Sequence changes in a nanobody against the ParE toxin of Isosphaeraceae

The target is the ParE toxin from Isosphaeraceae.

Target sequence: MIGRYRLLPAADRDLDEQAGYLADNASLETALRYYDNAAASFATIAGMPGMGEHWESADLRLAGLRVWRIEGFEKHLIFYRHGDDGIDIVRVLHGARDIPSILESAAEE

Starting nanobody, with residues numbered sequentially along the chain shown: QVQLVESGGGLVQAGGSLRLSCAASGSTISRNIVGWYRQAPGKQRELVAAIRSSGSTEYADSVKGRFTLSRDNAKNTVYLQMNSLKPEDTAVYYCNVFRLGDYWGQGTQVTVSS

The predicted pose of the binder on its target:
């Protein structure tokens, strides 16, 4: 039985932005594989939500946030939260970005 | 969810032109890469053209100079203008949106007679 996940609007935009970057800087095939591997990773963590490591933050709006890597795209991090009806995929961010700043800005919205 | 409808296919003589449309509904596709693929009987599906959200395009060698891809974000639609058509272009043409999930249209038949 595959667990449920919900892709929040910001994470949906993150995926499209990252795929656009990969299409420009690697290949269209890499961009397609990114979506495939992201979907597979979302399904994995939805089935076992406790596997991701906690994201430690003083910002209470980020409480409960966990981190997982996209299979095959090791620098791409899935930020998710375990909820009552499965998991919410909150953001998908490249590890080279200023992740604390980005997450704190998204929480304000 | 996005739903895609291809249209504009048909029968045309060699040297003729057709304009294919891929109209999206259910969600905007303005930030997405959109590809046109084709599959002839007994052949593997191949990418013939793709347009990025930036507007930059990429074409298979077999169609360069003859096919032009454009997008109209206000209509949530991507167009493939096919000129100087050859019998070898005969195939079912599919559009695909590069997005989480597997979003394909039903396909539109293009038949080029000699």
């Amino acid at each position: 039985m595959i667990g449920r996940y919900r892709l929040l609007p910001a994470a949906d935009r993150d995926l499209d932005e990252q795929a656009g970057y990969l299409a420009d800087n690697a290949s269209l095939e890499t961009a397609l594989r990114y979506y495939d591997n992201a979907a597979a990773s979302f399904a994995t963590i939805a089935g076992m939500p406790g596997m991701g490591e906690h994201w430690e933050s003083a910002d209470l709006r980020l409480a409960g946030l966990r981190v997982w890597r996209i299979e095959g795209f090791e620098k791409h991090l899935i930020f998710y939260r375990h909820g009552d009806d499965g998991i919410d995929i909150v953001r998908v961010l490249h590890g080279a970005r200023d992740i604390p700043s980005i997450l704190e800005s998204a929480a304000e919205e | 969810q996005v739903q895609l409808v291809e249209s504009g296919g048909g029968l045309v003589q060699a040297g003729g032109s057709l304009r294919l449309s891929c109209a999206a509904s259910g969600s905007t596709i303005s930030r997405n890469i959109v590809g046109w693929y084709r599959q002839a009987p007994g052949k593997q599906r191949e990418l013939v053209a793709a347009i990025r959200s930036s507007g930059s395009t990429e074409y298979a060698d077999s169609v360069k100079g003859r096919f032009t891809l454009s997008r109209d974000n206000a209509k949530n639609t991507v167009y493939l203008q096919m000129n100087s058509l050859k019998p070898e272009d005969t195939a079912v043409y599919y559009c695909n949106v590069f997005r989480l999930g597997d979003y394909w249209g039903q396909g539109t038949q293009v038949t080029v007679s000699s």

Every structure and every binding outcome described here is computed, and none has been measured in the laboratory.

1. The first round introduces R31N, R52S and F98I together, and the variant is predicted to bind much worse than the starting sequence, which remains the working design. In that design, binder R31 (CDR1) forms salt bridges with target D12 and D16, R52 (CDR2) forms one with target D24 and hydrogen-bonds to the backbone of A23, and F98 (CDR3) lies against target L28, L32 and Y35. The model gives no reliable placement for the variant, so its new contacts cannot be read. Losing two positive charges that face acidic residues probably matters, but the three mutations cannot be separated.

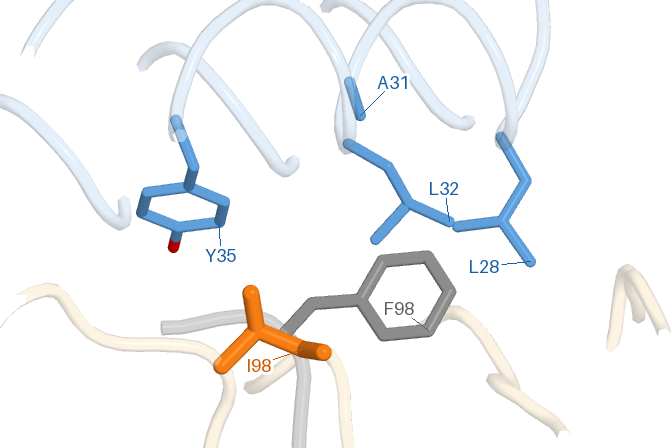
Close-up of F98I, with the old side chain in gray, the new one in orange and target residues L28, A31, L32 and Y35 in blue. The close-ups each come from a single predicted structure, whose polar contacts are dashed; the description keeps to bonds found in a majority of the models.

2. F98P is tested alone, and predicted binding is strongly reduced; the working design is unchanged. Binder F98 sits in CDR3, where its ring covers target L28, L32 and Y35 and its backbone hydrogen-bonds to Y35. With proline, the model no longer settles on a dependable pose. Proline is smaller, has no aromatic ring and stiffens the backbone, any of which may be costly in this version of the loop.

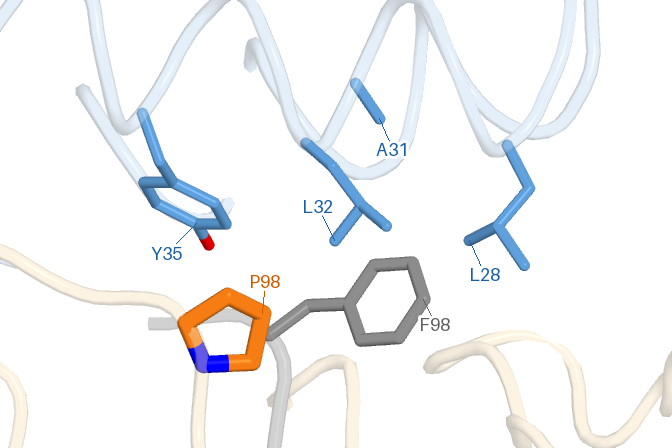
Close-up of F98P, with target residues L28, A31, L32 and Y35.

3. This round combines R31N, N32L and F98R, and the result is expected to hurt binding badly, so nothing is carried forward. Beyond the roles of R31 and F98 already described, binder N32 (CDR1) hydrogen-bonds to target D16. The predicted pose of the variant is too uncertain to show what replaces these contacts. One likely problem is that leucine cannot offer D16 a side-chain hydrogen bond, but the round does not say which mutation does the damage.

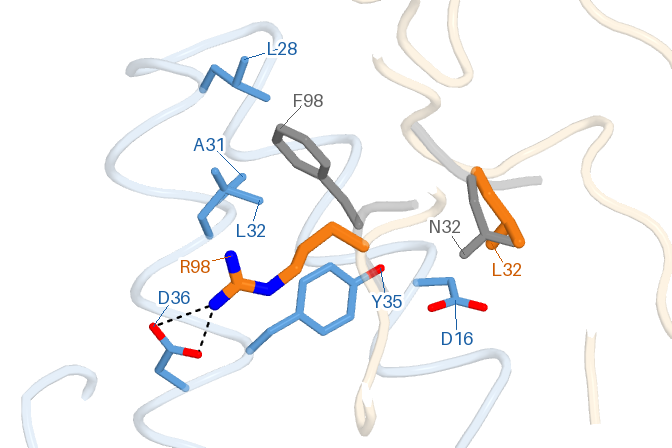
Close-up of F98R and N32L, with target residues D16, L28, A31, L32, Y35 and D36.

4. L100I is made alone, and predicted binding is improved; isoleucine joins the working design. Binder residue 100 is in CDR3. As leucine it packs against target L7, L15, A39 and F42, a largely greasy surface built from a strand and helices. Isoleucine keeps all four contacts and adds Y35 and A38. The two side chains are equally hydrophobic but differ in shape, so a closer fit is the probable reason.

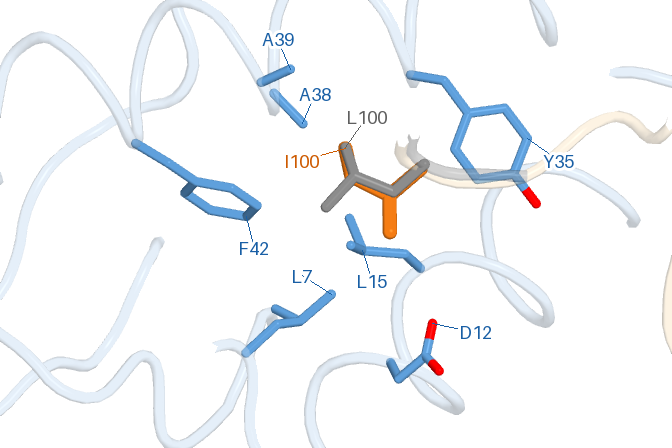
Close-up of L100I, with target residues L7, D12, L15, Y35, A38, A39 and F42.

5. R31N returns, this time as a single mutation, and it is predicted to weaken binding; the working design keeps arginine. Binder R31 bridges target D12 and D16 and also rests on R13. Asparagine retains only a marginal touch on D16. Binder R52 gains packing on target A23, D24 and L28, yet this does not make up the loss. Asparagine is shorter and uncharged, which plausibly explains why it cannot serve the two acids.

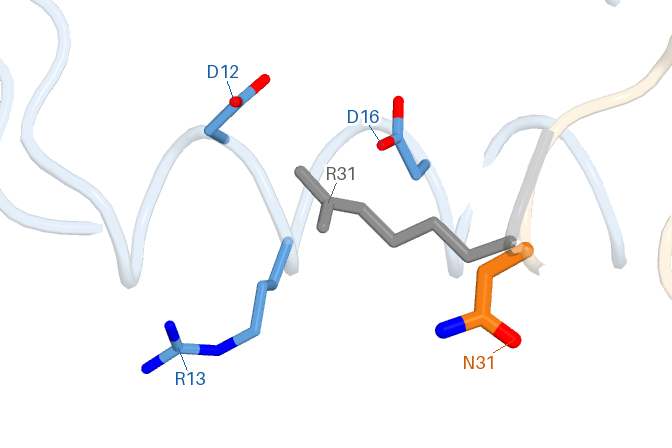
Close-up of R31N, with target residues D12, R13 and D16.

6. With R31K, the variant is predicted to bind worse, and arginine stays in place. Lysine preserves the positive charge, but in the model it holds no lasting contact with the target, so the salt bridges to D12 and D16 disappear. R52 again gains packing on target A23, D24 and L28 without rescuing the prediction. Charge alone seems insufficient here; arginine's larger, flatter charged group may be better suited to engaging two acids.

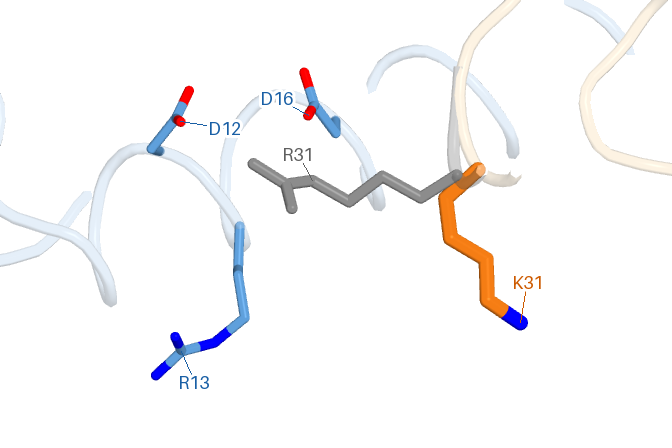
Close-up of R31K, with target residues D12, R13 and D16.

7. F98I and R99Y are introduced together, and predicted binding falls sharply, leaving the working design as it was. In CDR3, binder F98 covers target L28, L32 and Y35, while its neighbor R99 forms a salt bridge with target D12. The variant has no pose firm enough to interpret. Tyrosine carries no positive charge to pair with D12, a plausible part of the loss, though the change at 98 may contribute equally.

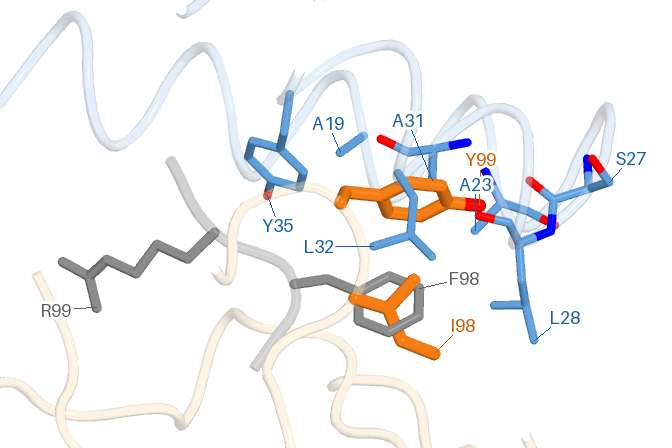
Close-up of R99Y and F98I, the variant laid onto the earlier design's pose, with target residues A19, A23, S27, L28, A31, L32 and Y35.

8. F98Y and R99K are made as a pair, and the new sequence is predicted to bind more tightly; both mutations enter the working design. Y98 reproduces the contacts of F98, including the backbone hydrogen bond to target Y35. K99 keeps the salt bridge with D12 and adds one with D16. R52 also gains packing on target A23, D24 and L28, although the same gain accompanied weaker predictions in earlier rounds. The added charge pairing with D16 is a reasonable explanation, but the pair was not tested separately.

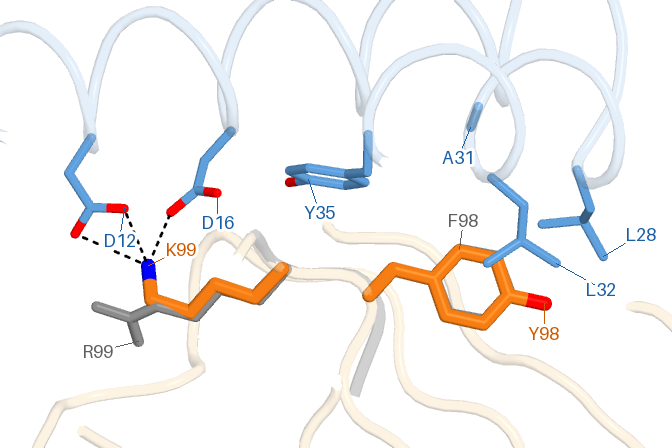
Close-up of F98Y and R99K, with target residues D12, D16, L28, A31, L32 and Y35.

9. S53P, in CDR2, leaves predicted binding essentially unchanged, and the working design keeps serine. S53 only grazes target G20, whereas proline packs against it. Nearby, binder S56 picks up a hydrogen bond to target D24. These small additions do not translate into a predicted gain, and the contacts do not show why.

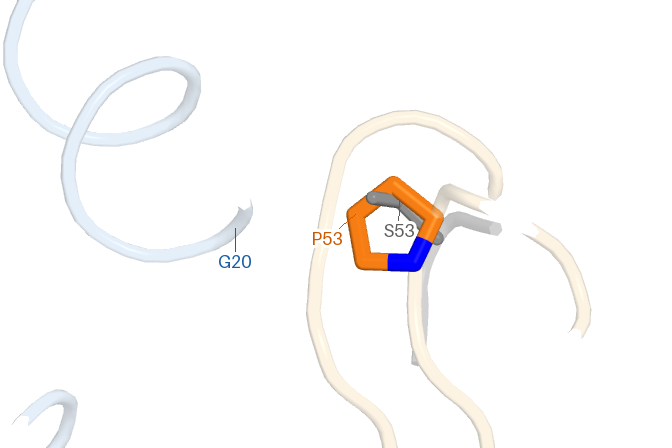
Close-up of S53P, with target residue G20.

10. S53P comes back alongside G55D and Y98P, and this combination is predicted to strengthen binding; all three mutations are carried forward. P53 packs on target G20, and S56 hydrogen-bonds to D24, as in the previous round. D55 makes no steady contact with the target. P98 keeps its packing on L32 and Y35 but gives up L28 and the backbone hydrogen bond, while binder I33 (CDR1) extends onto target A19 and L28. Since S53P alone changed little, the gain seems to need G55D, Y98P or the combination, and the contacts do not decide among them. Proline at 98 did poorly in the starting sequence, so its effect appears to depend on its surroundings.

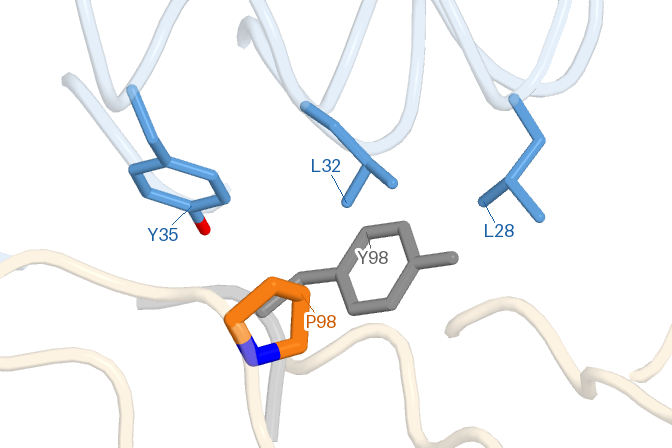
Close-up of Y98P, with target residues L28, L32 and Y35.

11. K99T is a single mutation, and it is expected to hurt binding severely; lysine is retained. In the working design, K99 forms salt bridges with target D12 and D16 and lies against Y35. For threonine the model finds no convincing arrangement. Threonine is polar but short and uncharged, so the likeliest cost is the loss of pairing with the two acids.

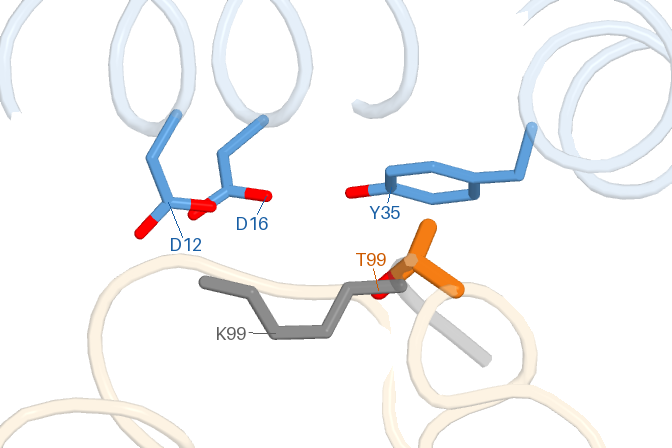
Close-up of K99T, the variant laid onto the earlier design's pose, with target residues D12, D16 and Y35.

12. I33L, S56E and P98A are combined, and the variant is predicted to bind far more weakly, so the working design stands. L33 still packs on target A23 and L28 but leaves A19. E56 loses the hydrogen bond that S56 made to D24, and a negative charge near that acid is an unfavorable choice. A98 regains a backbone hydrogen bond to Y35 but no longer packs on L32. R52 and K99 each lose some packing too, and no single mutation can be blamed.

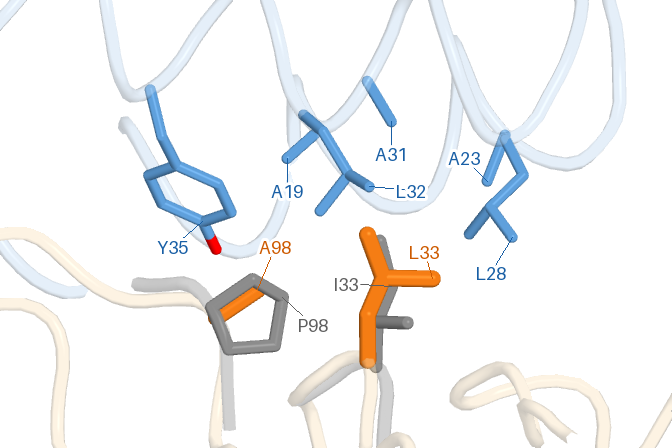
Close-up of I33L and P98A, with target residues A19, A23, L28, A31, L32 and Y35.

13. For R31L with I100K, predicted binding is greatly reduced, and neither mutation is kept. R31 is the partner of target D12 and D16, while I100 packs among L7, L15, Y35, A39 and F42. The model offers no trustworthy pose for the variant. Leucine removes a charge that faces acids, and lysine brings one to a mainly hydrophobic surface; either could be harmful, and the round cannot apportion the effect.

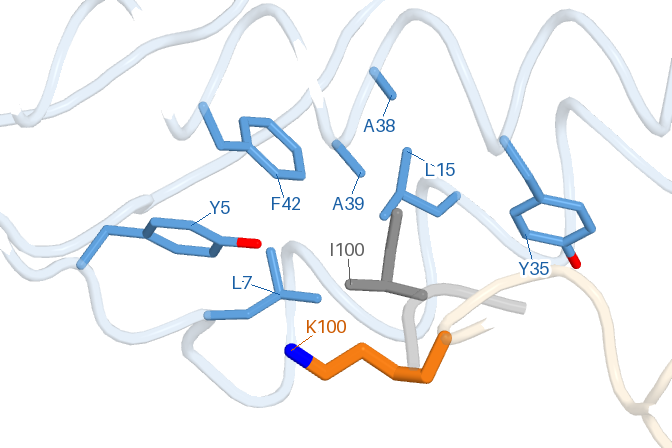
Close-up of I100K, with target residues Y5, L7, L15, Y35, A38, A39 and F42.

14. K99V, tested alone, is predicted to bind much worse, and K99 remains. The lysine's salt bridges to target D12 and D16 have no possible counterpart in valine, which is hydrophobic and uncharged. The complex is again not predicted with any certainty. Together with the threonine result, this suggests that position 99 needs its positive charge, whether the replacement is polar or greasy.

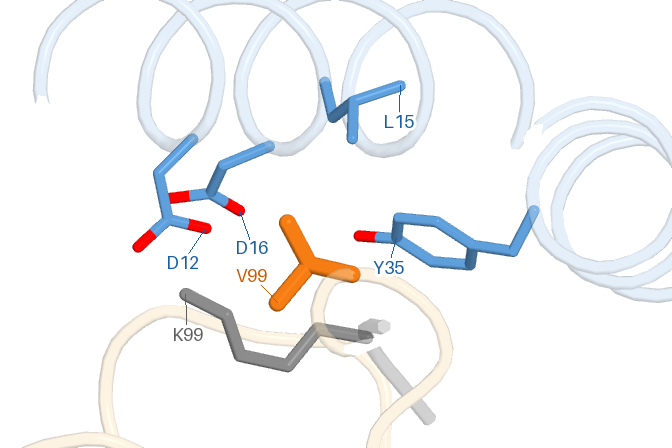
Close-up of K99V, with target residues D12, L15, D16 and Y35.

15. R52H and S56G, both in CDR2, are made together, and they are expected to weaken binding substantially; the working design does not change. H52 still packs on target A23 and hydrogen-bonds to D24, but the salt bridge and the hydrogen bond to the A23 backbone are gone. G56 has no side chain with which to reach D24. Farther away, I100 loses its packing on L7, L15 and Y35. Weaker pairing with D24 is a likely factor, shared between the two mutations.

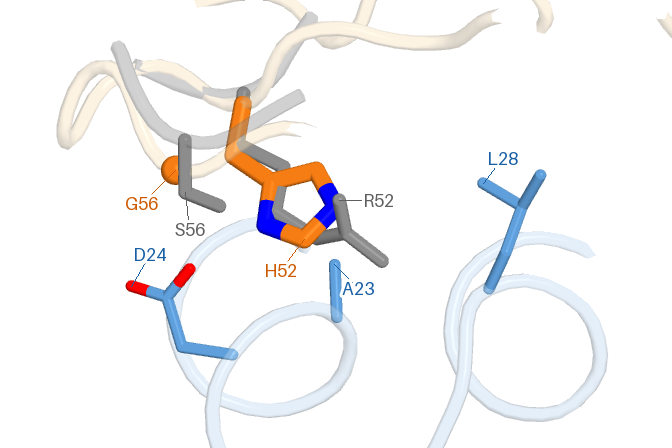
Close-up of R52H and S56G, with target residues A23, D24 and L28.

16. R31Q and I100L are paired, and the variant is predicted to bind much less well, so both original residues stay. Glutamine is polar but uncharged, and so cannot form R31's salt bridges with target D12 and D16. Leucine at 100 reverses the change that helped on its own earlier. The pose is too poorly defined to show the new contacts or to divide the loss between the two positions.

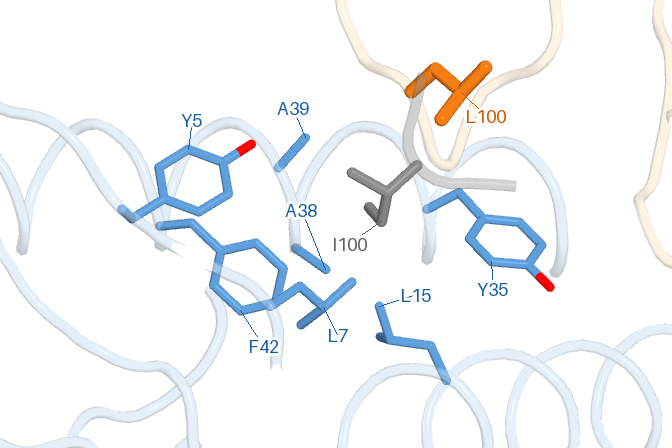
Close-up of I100L, with target residues Y5, L7, L15, Y35, A38, A39 and F42.

17. R31K is tried again, now in the updated working design, and predicted binding is reduced; arginine is kept. K31 retains only a slight touch on target D16, without the salt bridges to D12 and D16 or the packing on R13. The outcome matches the earlier lysine test, which supports the inference that this site favors arginine specifically and not just any positive charge.

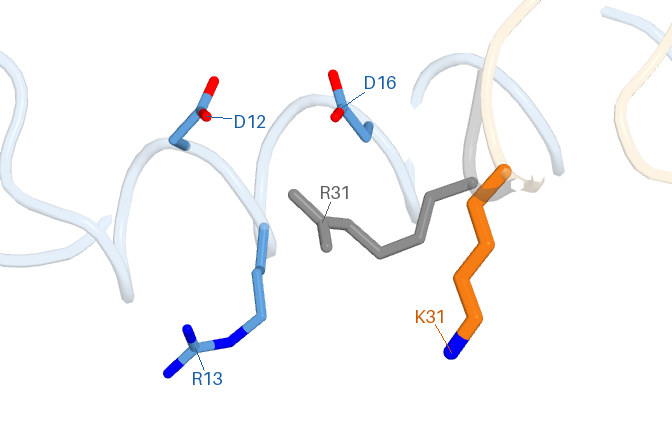
Close-up of R31K, with target residues D12, R13 and D16.

18. R52G and S56T are introduced together, and the result is predicted to bind far worse, so the working design is left intact. G52 loses every polar contact with target A23 and D24, as expected for a residue with no side chain, and T56 no longer hydrogen-bonds to D24. Binder E58 gains a hydrogen bond to the backbone of L28, but R31 loses both salt bridges and I33 leaves A23. The disturbance therefore reaches CDR1, and the two mutations share responsibility.

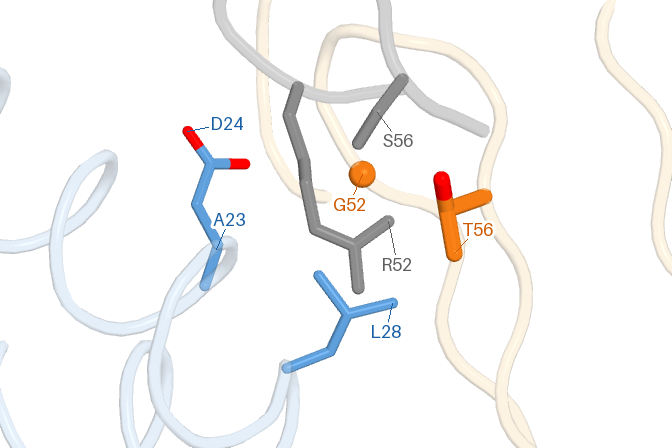
Close-up of R52G and S56T, with target residues A23, D24 and L28.

The best design overall is the one reached with S53P, G55D and Y98P. It differs from the starting sequence by S53P, G55D, F98P, R99K and L100I, and it is predicted to bind much more tightly than that sequence.

Final nanobody sequence: QVQLVESGGGLVQAGGSLRLSCAASGSTISRNIVGWYRQAPGKQRELVAAIRPSDSTEYADSVKGRFTLSRDNAKNTVYLQMNSLKPEDTAVYYCNVPKIGDYWGQGTQVTVSS

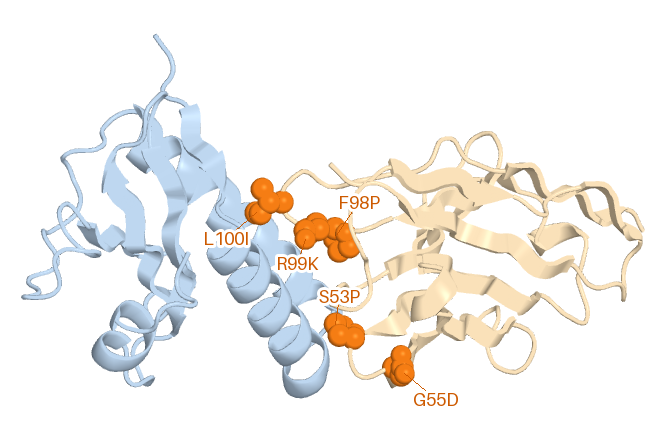
The whole final complex, with the target in pale blue, the binder in pale orange and the side chains that differ from the start as orange spheres.

The predictions favor a binder that matches the target's acidic helical residues with positive charge and its hydrophobic patch with a compact greasy side chain. Position 31 should be arginine: asparagine and lysine are each predicted to be worse alone, and leucine and glutamine fare badly in combinations. Position 99 needs a positive charge facing D12 and D16. Lysine is the residue carried forward there, although its advantage over arginine was never isolated, and threonine and valine are both strongly disfavored.

Position 100 favors isoleucine against L7, L15, Y35, A39 and F42; a charged residue there looks risky, though lysine was tested only beside a change at 31. In CDR2, R52 and S56 together serve A23 and D24, and every variant that altered R52 did poorly, but always with other mutations present. Keeping both is the cautious choice. N32 and I33 also contact the target, with too little evidence to rank alternatives.

Position 98 depends on context. Proline is disfavored in the starting sequence yet present in the best design, so it is best judged together with its neighbors. Proline at 53 is tolerated, and the value of aspartate at 55 remains unresolved. Above all, the predictions advise against removing positive charge opposite D12, D16 and D24, and against assuming that a few new contacts elsewhere will compensate.